Mutational analysis of a minibinder against Csm2

The target was the CRISPR system Cms protein Csm2 from Cytophagales.

Target sequence: MHGSKNPNQNKGQEQGKKNKTFAELAEKGLEHFGELKNELLNFQKSSKIDEVFNKTEEFVKNYSQSITAHQLRNIYQEIKKANEVLDLKLLRPNLAYIAGRLDKGEGKEFVAFVDALIREVDSKEKLENFKDFMEAVVAYHKFYSSK

Starting minibinder sequence: SEARRLRLLRRFVRLKFRIKRARNAGDRARAYRYLRQLVRLFREADQYPEDEELADLFDFAEDEPPERSGSADFLRAFRAAGGSTAAERRARRR

Predicted starting complex, target first:
Amino acid sequence: MHGSKNPNQNKGQEQGKKNKTFAELAEKGLEHFGELKNELLNFQKSSKIDEVFNKTEEFVKNYSQSITAHQLRNIYQEIKKANEVLDLKLLRPNLAYIAGRLDKGEGKEFVAFVDALIREVDSKEKLENFKDFMEAVVAYHKFYSSK
Amino acid sequence: SEARRLRLLRRFVRLKFRIKRARNAGDRARAYRYLRQLVRLFREADQYPEDEELADLFDFAEDEPPERSGSADFLRAFRAAGGSTAAERRARRR
């Protein structure tokens, strides 16, 4: 390998650290839902539920090719098993690990957004609403990933 | 067609949710009205999806099998399409 000095591989990358944190990867998902984000944790009582369903479908369509049905089902099954808020919070390190193994940045963004919602779950009611949101995500993903 | 399948999916997702919301609120009459709409949706689709969450709705329908509610029709159609209740699936797993 007679690689010339690559200007794109300078010491600045190690010093400057331009990599986003796992939490920062959620930014596009948070922007997508905007003010509707809180409705995702209020699913059972939301007066904007049709708008939430439309935005959720669009979100899943955008990411459907970036995460496989198998990967999503594994995440969803862990979420379903959570009976208490703490059970859900304990999944966060595993979500970061899963995101680290994904090849596509959009897949990492999807998982980071799920983590961002989990971070806001601080009650049993929000936990159950979050599960209902994730059920809708799985349903839409099943359709759009099979194309 | 793909457009028809998407329209049916959107209705399916919303109906499942509305049944669950009505059941959680204790509004059985509304839950059964949505359940009847779900049965119509399955007849229109000419198939019944295998879905673990649907099995839970099936158990709900069995808890109140009034003669004229349509729950018996729903259960029969669901099983004819290969569906099973959560209880039945649990018994098979052993």

All structures and effects on binding were predicted by computer, and none was measured.

(1) The binder mutation Lys20→Arg was predicted to leave binding about the same as in the starting design, which served as the initial baseline. Lys20, on the first helix, formed salt bridges with the target's Asp132 and Glu135, whereas arginine paired only with Glu135. Keeping a positive charge beside this acidic patch appeared to be enough, even with a different set of partners. The baseline retained lysine.

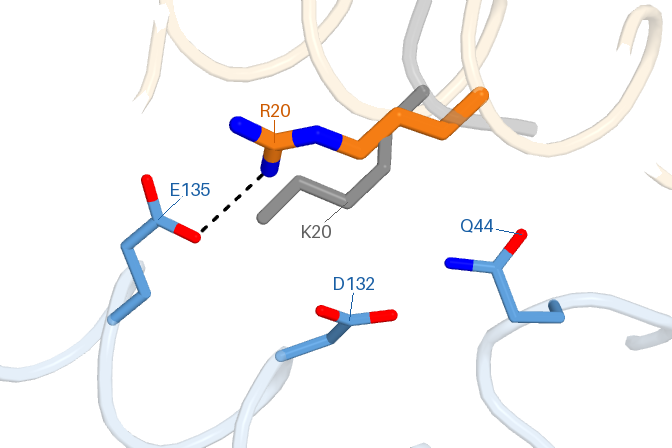
Binder mutation Lys20→Arg, with the old side chain in gray, the new one in orange, and target residues Gln44, Asp132 and Glu135 in blue. In every panel, a dashed line is a polar contact in that particular model; the text counts only contacts that most of the models share.

(2) Asn24→Gln, one turn further along the binder's first helix, was expected to hurt binding. Asparagine only grazed the target's Gln44, and the longer glutamine formed a hydrogen bond with it. Elsewhere, however, the binder's Glu53 lost its hydrogen bond to Tyr76, its salt bridge with Lys80 and its packing against Glu135 on the target. The local gain may have been outweighed by changes across the interface, and the mutation was dropped.

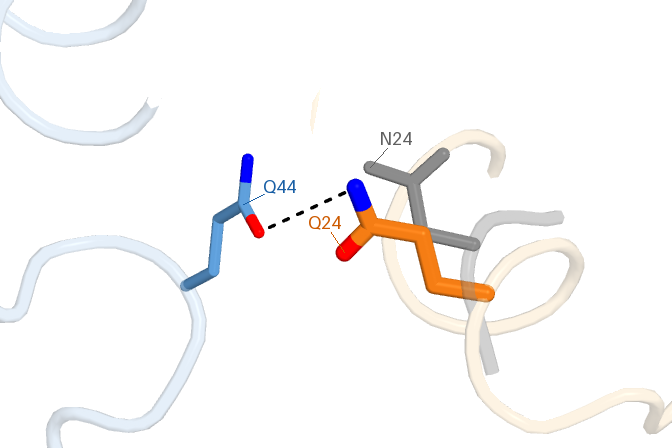
Binder mutation Asn24→Gln beside target residue Gln44.

(3) The candidate carrying Glu2→Arg, at the start of the binder's first helix, was predicted to bind better. Glutamate had formed a salt bridge with the target's Lys147, while arginine lay against the target's Phe143, an aromatic surface suited to its long side chain. On the binder's third helix, Leu57 gained packing against target residues Lys142 and Phe143. The binder's Glu53 gave up its bonds to the target's Tyr76 and Lys80, but also no longer sat close to the like charge of the target's Glu135. Added packing and reduced repulsion plausibly outweighed the lost polar contacts. This candidate became the baseline.

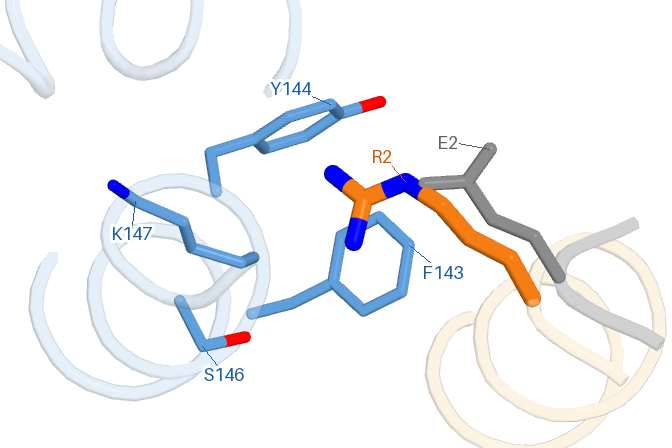
Binder mutation Glu2→Arg with target residues Phe143, Tyr144, Ser146 and Lys147.

(4) Arg18→Lys in the binder's first helix made little predicted difference against the new baseline. Arginine formed a salt bridge with the target's Asp50, which the shorter lysine scarcely reached. That bridge seemed dispensable, perhaps because the binder's Arg14 also paired with Asp50. The mutation was not carried forward.

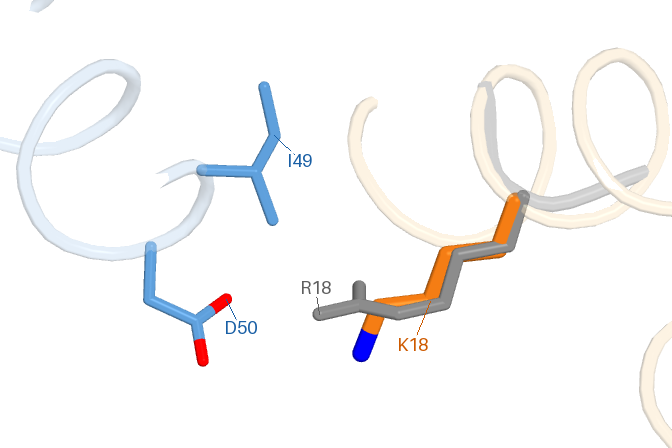
Binder mutation Arg18→Lys near target residues Ile49 and Asp50.

(5) Glu67→Arg, in a binder loop, was expected neither to help nor to hurt. Neither side chain made a lasting contact with the target, which was consistent with a full charge reversal having so little effect. The baseline kept Glu67.

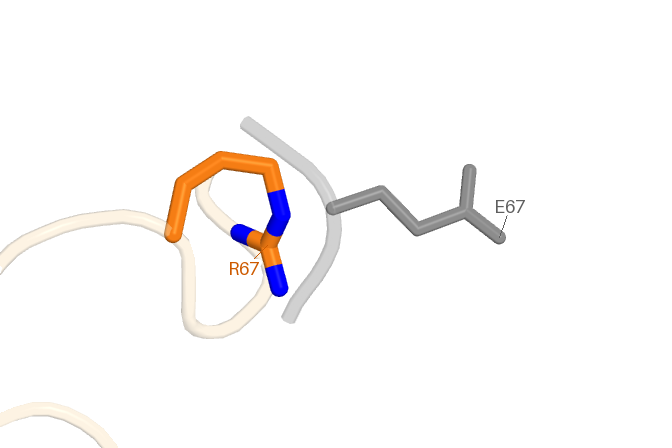
Binder mutation Glu67→Arg, with the old binder superimposed on the new pose and no target residue near enough to be drawn.

(6) Leu9→Tyr, in the binder's first helix, produced a predicted loss in binding. Leucine nestled against the target's Ala139, Tyr140 and Phe143. Tyrosine added a hydrogen bond to the backbone of Ala139 but no longer packed against Tyr140. Further away, the binder's Phe17 exchanged target residues Gln44 and Ile49 for Glu135 and Ala136, and the binder's Leu57 lost contact with the target's Lys142, although binder Glu53 regained its hydrogen bond to target Tyr76. The bulkier ring probably fitted this site only at the expense of packing elsewhere. Leucine was retained.

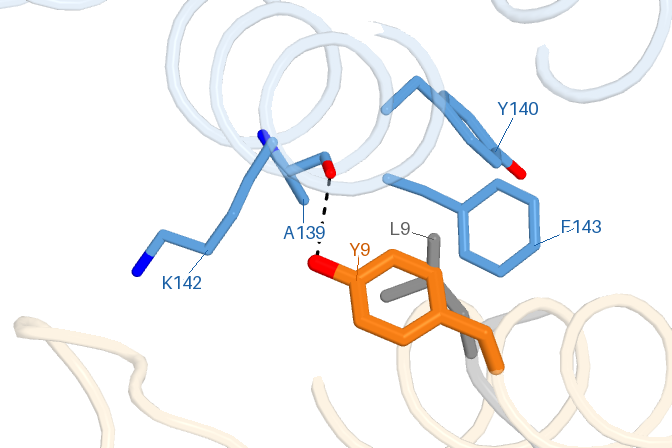
Binder mutation Leu9→Tyr among target residues Ala139, Tyr140, Lys142 and Phe143.

(7) With Lys16→Arg in its first helix, the binder was predicted to bind about as well as the baseline. Arginine preserved the salt bridge to the target's Glu135 and also packed against that residue. Meanwhile, the binder's Arg21 lost its hydrogen bonds to the target backbone at Phe43 and Ser46. These changes may have offset each other, and the baseline stood.

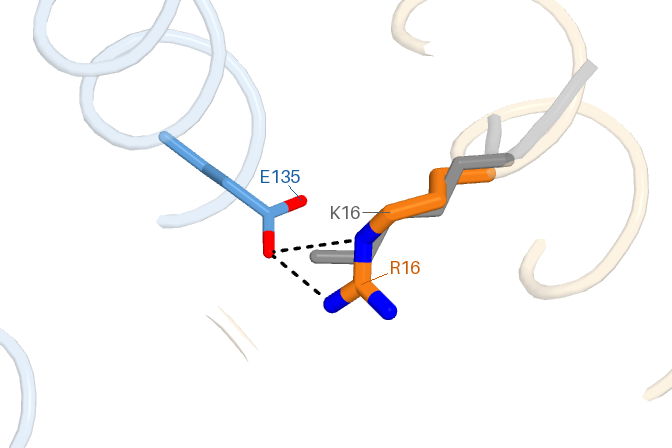
Binder mutation Lys16→Arg beside target residue Glu135.

(8) Val13→Ala, midway along the binder's first helix, was expected to hurt. Valine rested against the target's Phe53 and Tyr140, whereas alanine made only glancing contact with them. Trimming the branched side chain to a single methyl group probably left this hydrophobic site underfilled. The candidate was set aside.

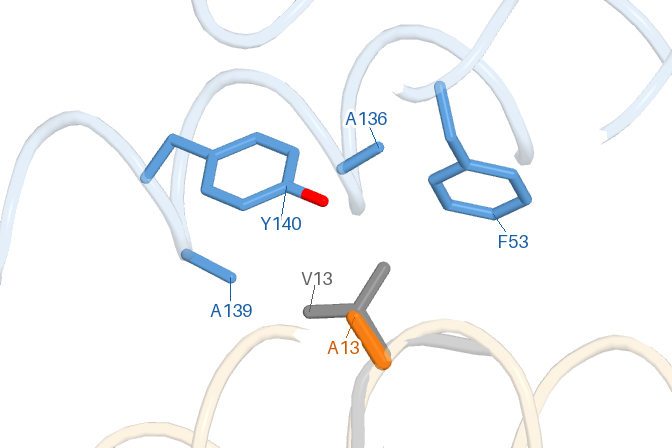
Binder mutation Val13→Ala with target residues Phe53, Ala136, Ala139 and Tyr140.

(9) Asn24→Asp in the binder's first helix led to a large predicted loss. In the current baseline, Asn24 formed a hydrogen bond with the target's Gln44, but aspartate held no stable contact with the target. The binder's Arg21 also lost its hydrogen bond to the target backbone at Ser46, and the binder's Leu57 came away from target residues Lys142 and Phe143. Aspartate resembles asparagine in size, but it is charged and lacks the amide hydrogen bond donor. Together with the glutamine result, this suggested that the position suited a side chain both short and neutral. Asparagine stayed.

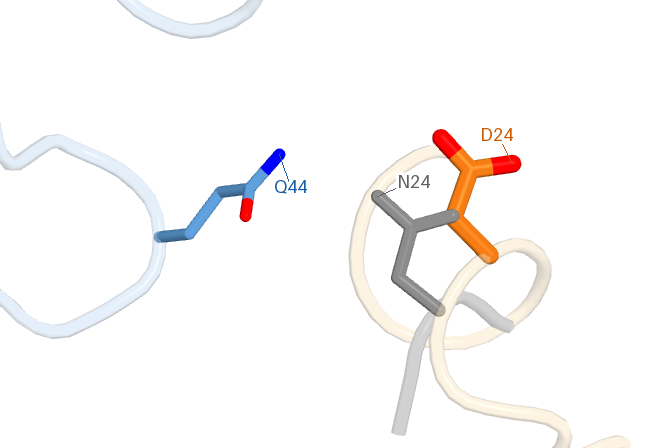
Binder mutation Asn24→Asp with target residue Gln44.

(10) The candidate with Arg10→Tyr, in the binder's first helix, was predicted to bind far worse. Arginine both lay against the target's Glu57 and formed a salt bridge with it. The tyrosine variant could not be placed on the target with confidence, so its contacts could not be interpreted. Loss of the charge pair was a plausible cause, and the mutation was rejected.

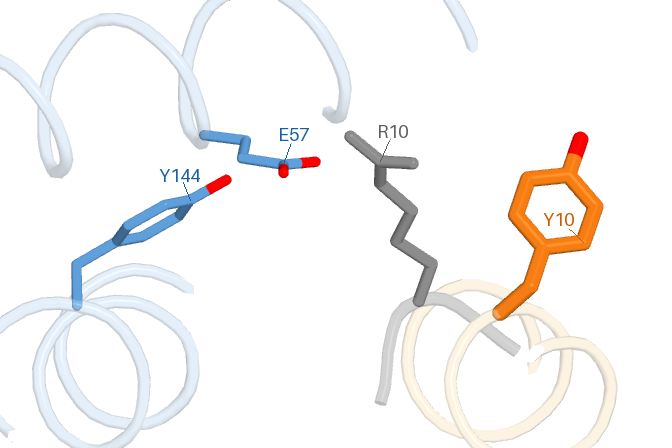
Binder mutation Arg10→Tyr, with the variant superimposed on the earlier design's pose beside target residues Glu57 and Tyr144.

(11) Lys20→Glu, also in the binder's first helix, was expected to hurt binding severely. The salt bridges from this position to the target's Asp132 and Glu135 disappeared, and glutamate merely brushed the target's Gln44. The binder's Arg68 picked up a salt bridge with Asp132, while its Arg21 lost a hydrogen bond to the target backbone at Phe43. Since arginine had been tolerated at position 20, the likely problem was a negative charge facing an acidic patch. Lysine remained in the baseline.

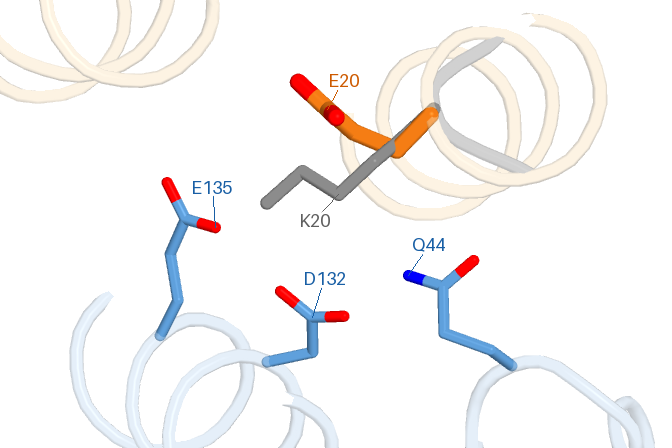
Binder mutation Lys20→Glu with target residues Gln44, Asp132 and Glu135.

(12) For Leu9→Phe in the binder's first helix, the prediction was weaker binding. Like leucine, phenylalanine packed against the target's Ala139, Tyr140 and Phe143, but the binder shifted on the target. As with tyrosine, binder Phe17 moved from target residues Gln44 and Ile49 to Glu135 and Ala136, and binder Leu57 lost contact with target Lys142. The similar rearrangement with both aromatic residues pointed to the bulk of the ring, rather than the tyrosine hydroxyl, as the probable difficulty. The baseline again kept leucine.

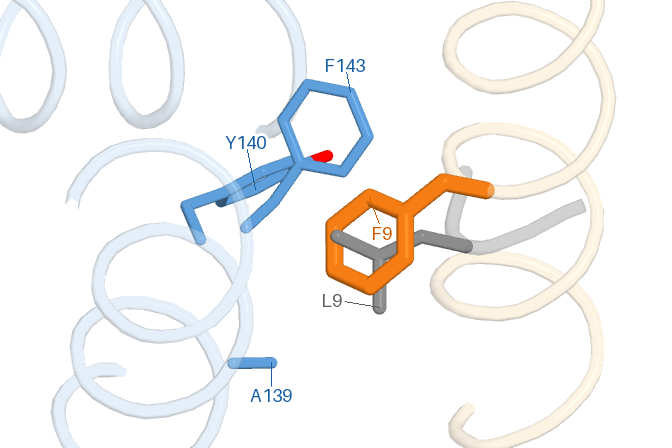
Binder mutation Leu9→Phe among target residues Ala139, Tyr140 and Phe143.

(13) Leu6→Ile, early in the binder's first helix, gave a predicted loss. Both isomers sat against the target's Phe143 and Tyr144, so the contacts did not explain the result. Isoleucine branches closer to the backbone and generally favors helices less, which may have contributed. The mutation was not adopted.

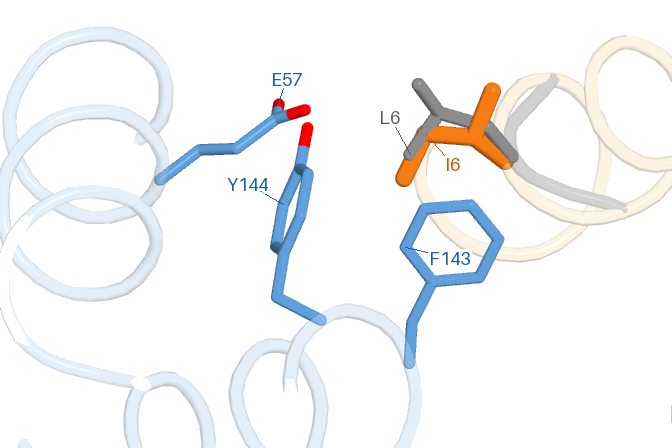
Binder mutation Leu6→Ile with target residues Glu57, Phe143 and Tyr144.

(14) Arg10→Leu in the binder's first helix was expected to weaken binding greatly. Leucine could not reproduce arginine's salt bridge with the target's Glu57, and no reliable bound arrangement emerged for this candidate. An aromatic and an aliphatic replacement had now fared similarly, suggesting that nonpolar bulk could not stand in for the long, positively charged side chain. Arg10 was kept.

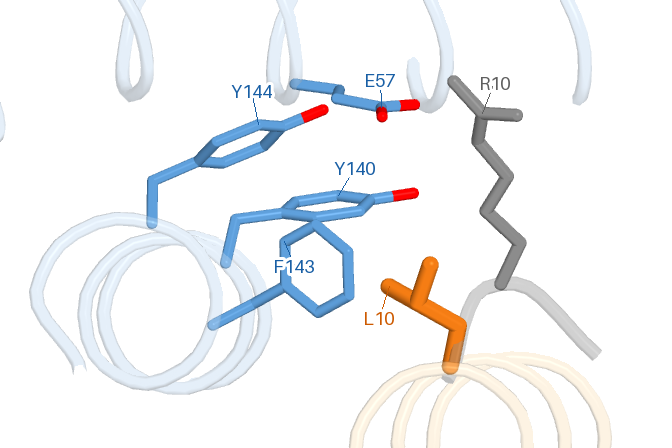
Binder mutation Arg10→Leu, with the variant superimposed on the earlier design's pose beside target residues Glu57, Tyr140, Phe143 and Tyr144.

(15) Pro65→Met, in the loop following the binder's third helix, brought a large predicted gain. Proline had no persistent contact with the target, whereas methionine packed against the target's Glu135. The neighboring binder residue, Glu64, gained a salt bridge with the target's Arg73, along with packing and a backbone hydrogen bond to the target's Tyr76. The binder's Lys16 lost its salt bridge with Glu135. Because proline restricts the backbone, replacing it may have let the end of the helix settle against the target, in addition to providing the methionine contact. This candidate became the baseline.

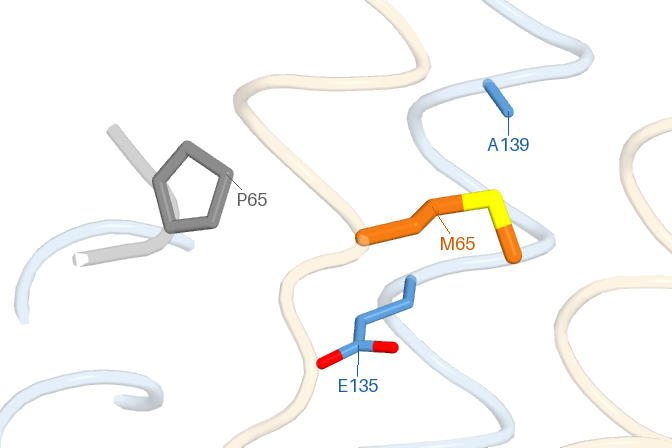
Binder mutation Pro65→Met, with the old binder superimposed on the new pose beside target residues Glu135 and Ala139.

The best design overall combined Glu2→Arg and Pro65→Met. It was predicted to bind far better than the starting design, and its interface was modelled with confidence.

Final minibinder sequence: SRARRLRLLRRFVRLKFRIKRARNAGDRARAYRYLRQLVRLFREADQYPEDEELADLFDFAEDEMPERSGSADFLRAFRAAGGSTAAERRARRR

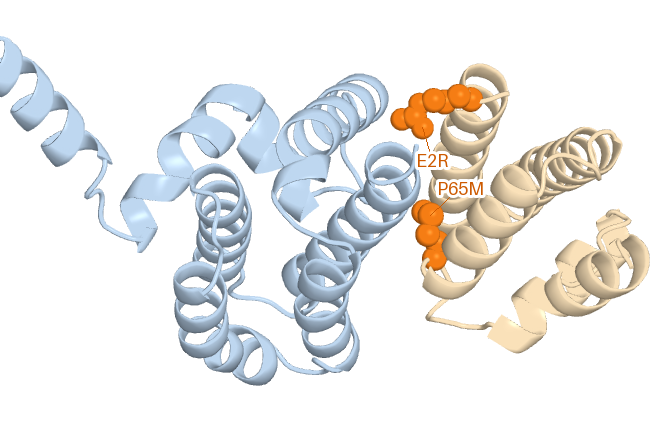
The whole final complex, with the target in pale blue, the binder in pale orange, and the side chains that differ from the start as orange spheres.

Taken together, the predictions favored a first helix with closely fitted hydrophobic side chains. The binder's Leu6, Leu9 and Val13 covered a largely aromatic target surface that included Phe53, Tyr140, Phe143 and Tyr144. The binder's Phe17, which was never mutated, extended this packing to the target's Phe43 and Ile49. Around that core, the predictions favored arginine at binder position 10 opposite the target's Glu57, and lysine or arginine at position 20 opposite the target's Asp132 and Glu135. They also preferred asparagine at binder position 24 beside the target's Gln44, and arginine over glutamate at position 2 against the target's Phe143.

The binder's third helix and the following loop supplied a second contact area, where methionine was favored over proline at position 65. In the final model, binder residues Asp56, Leu57 and Phe60 gathered around the target's Lys142, binder Glu64 paired with the target's Arg73 and Lys80, and binder Arg68 met the target's Glu128, Asp132 and Glu135, although none of these binder residues was tested by mutation. The binder changes that the predictions argued against were aromatic rings at position 9, isoleucine at 6, alanine at 13 and glutamine at 24, and most strongly an uncharged replacement for Arg10 or an acidic side chain at position 20 or 24.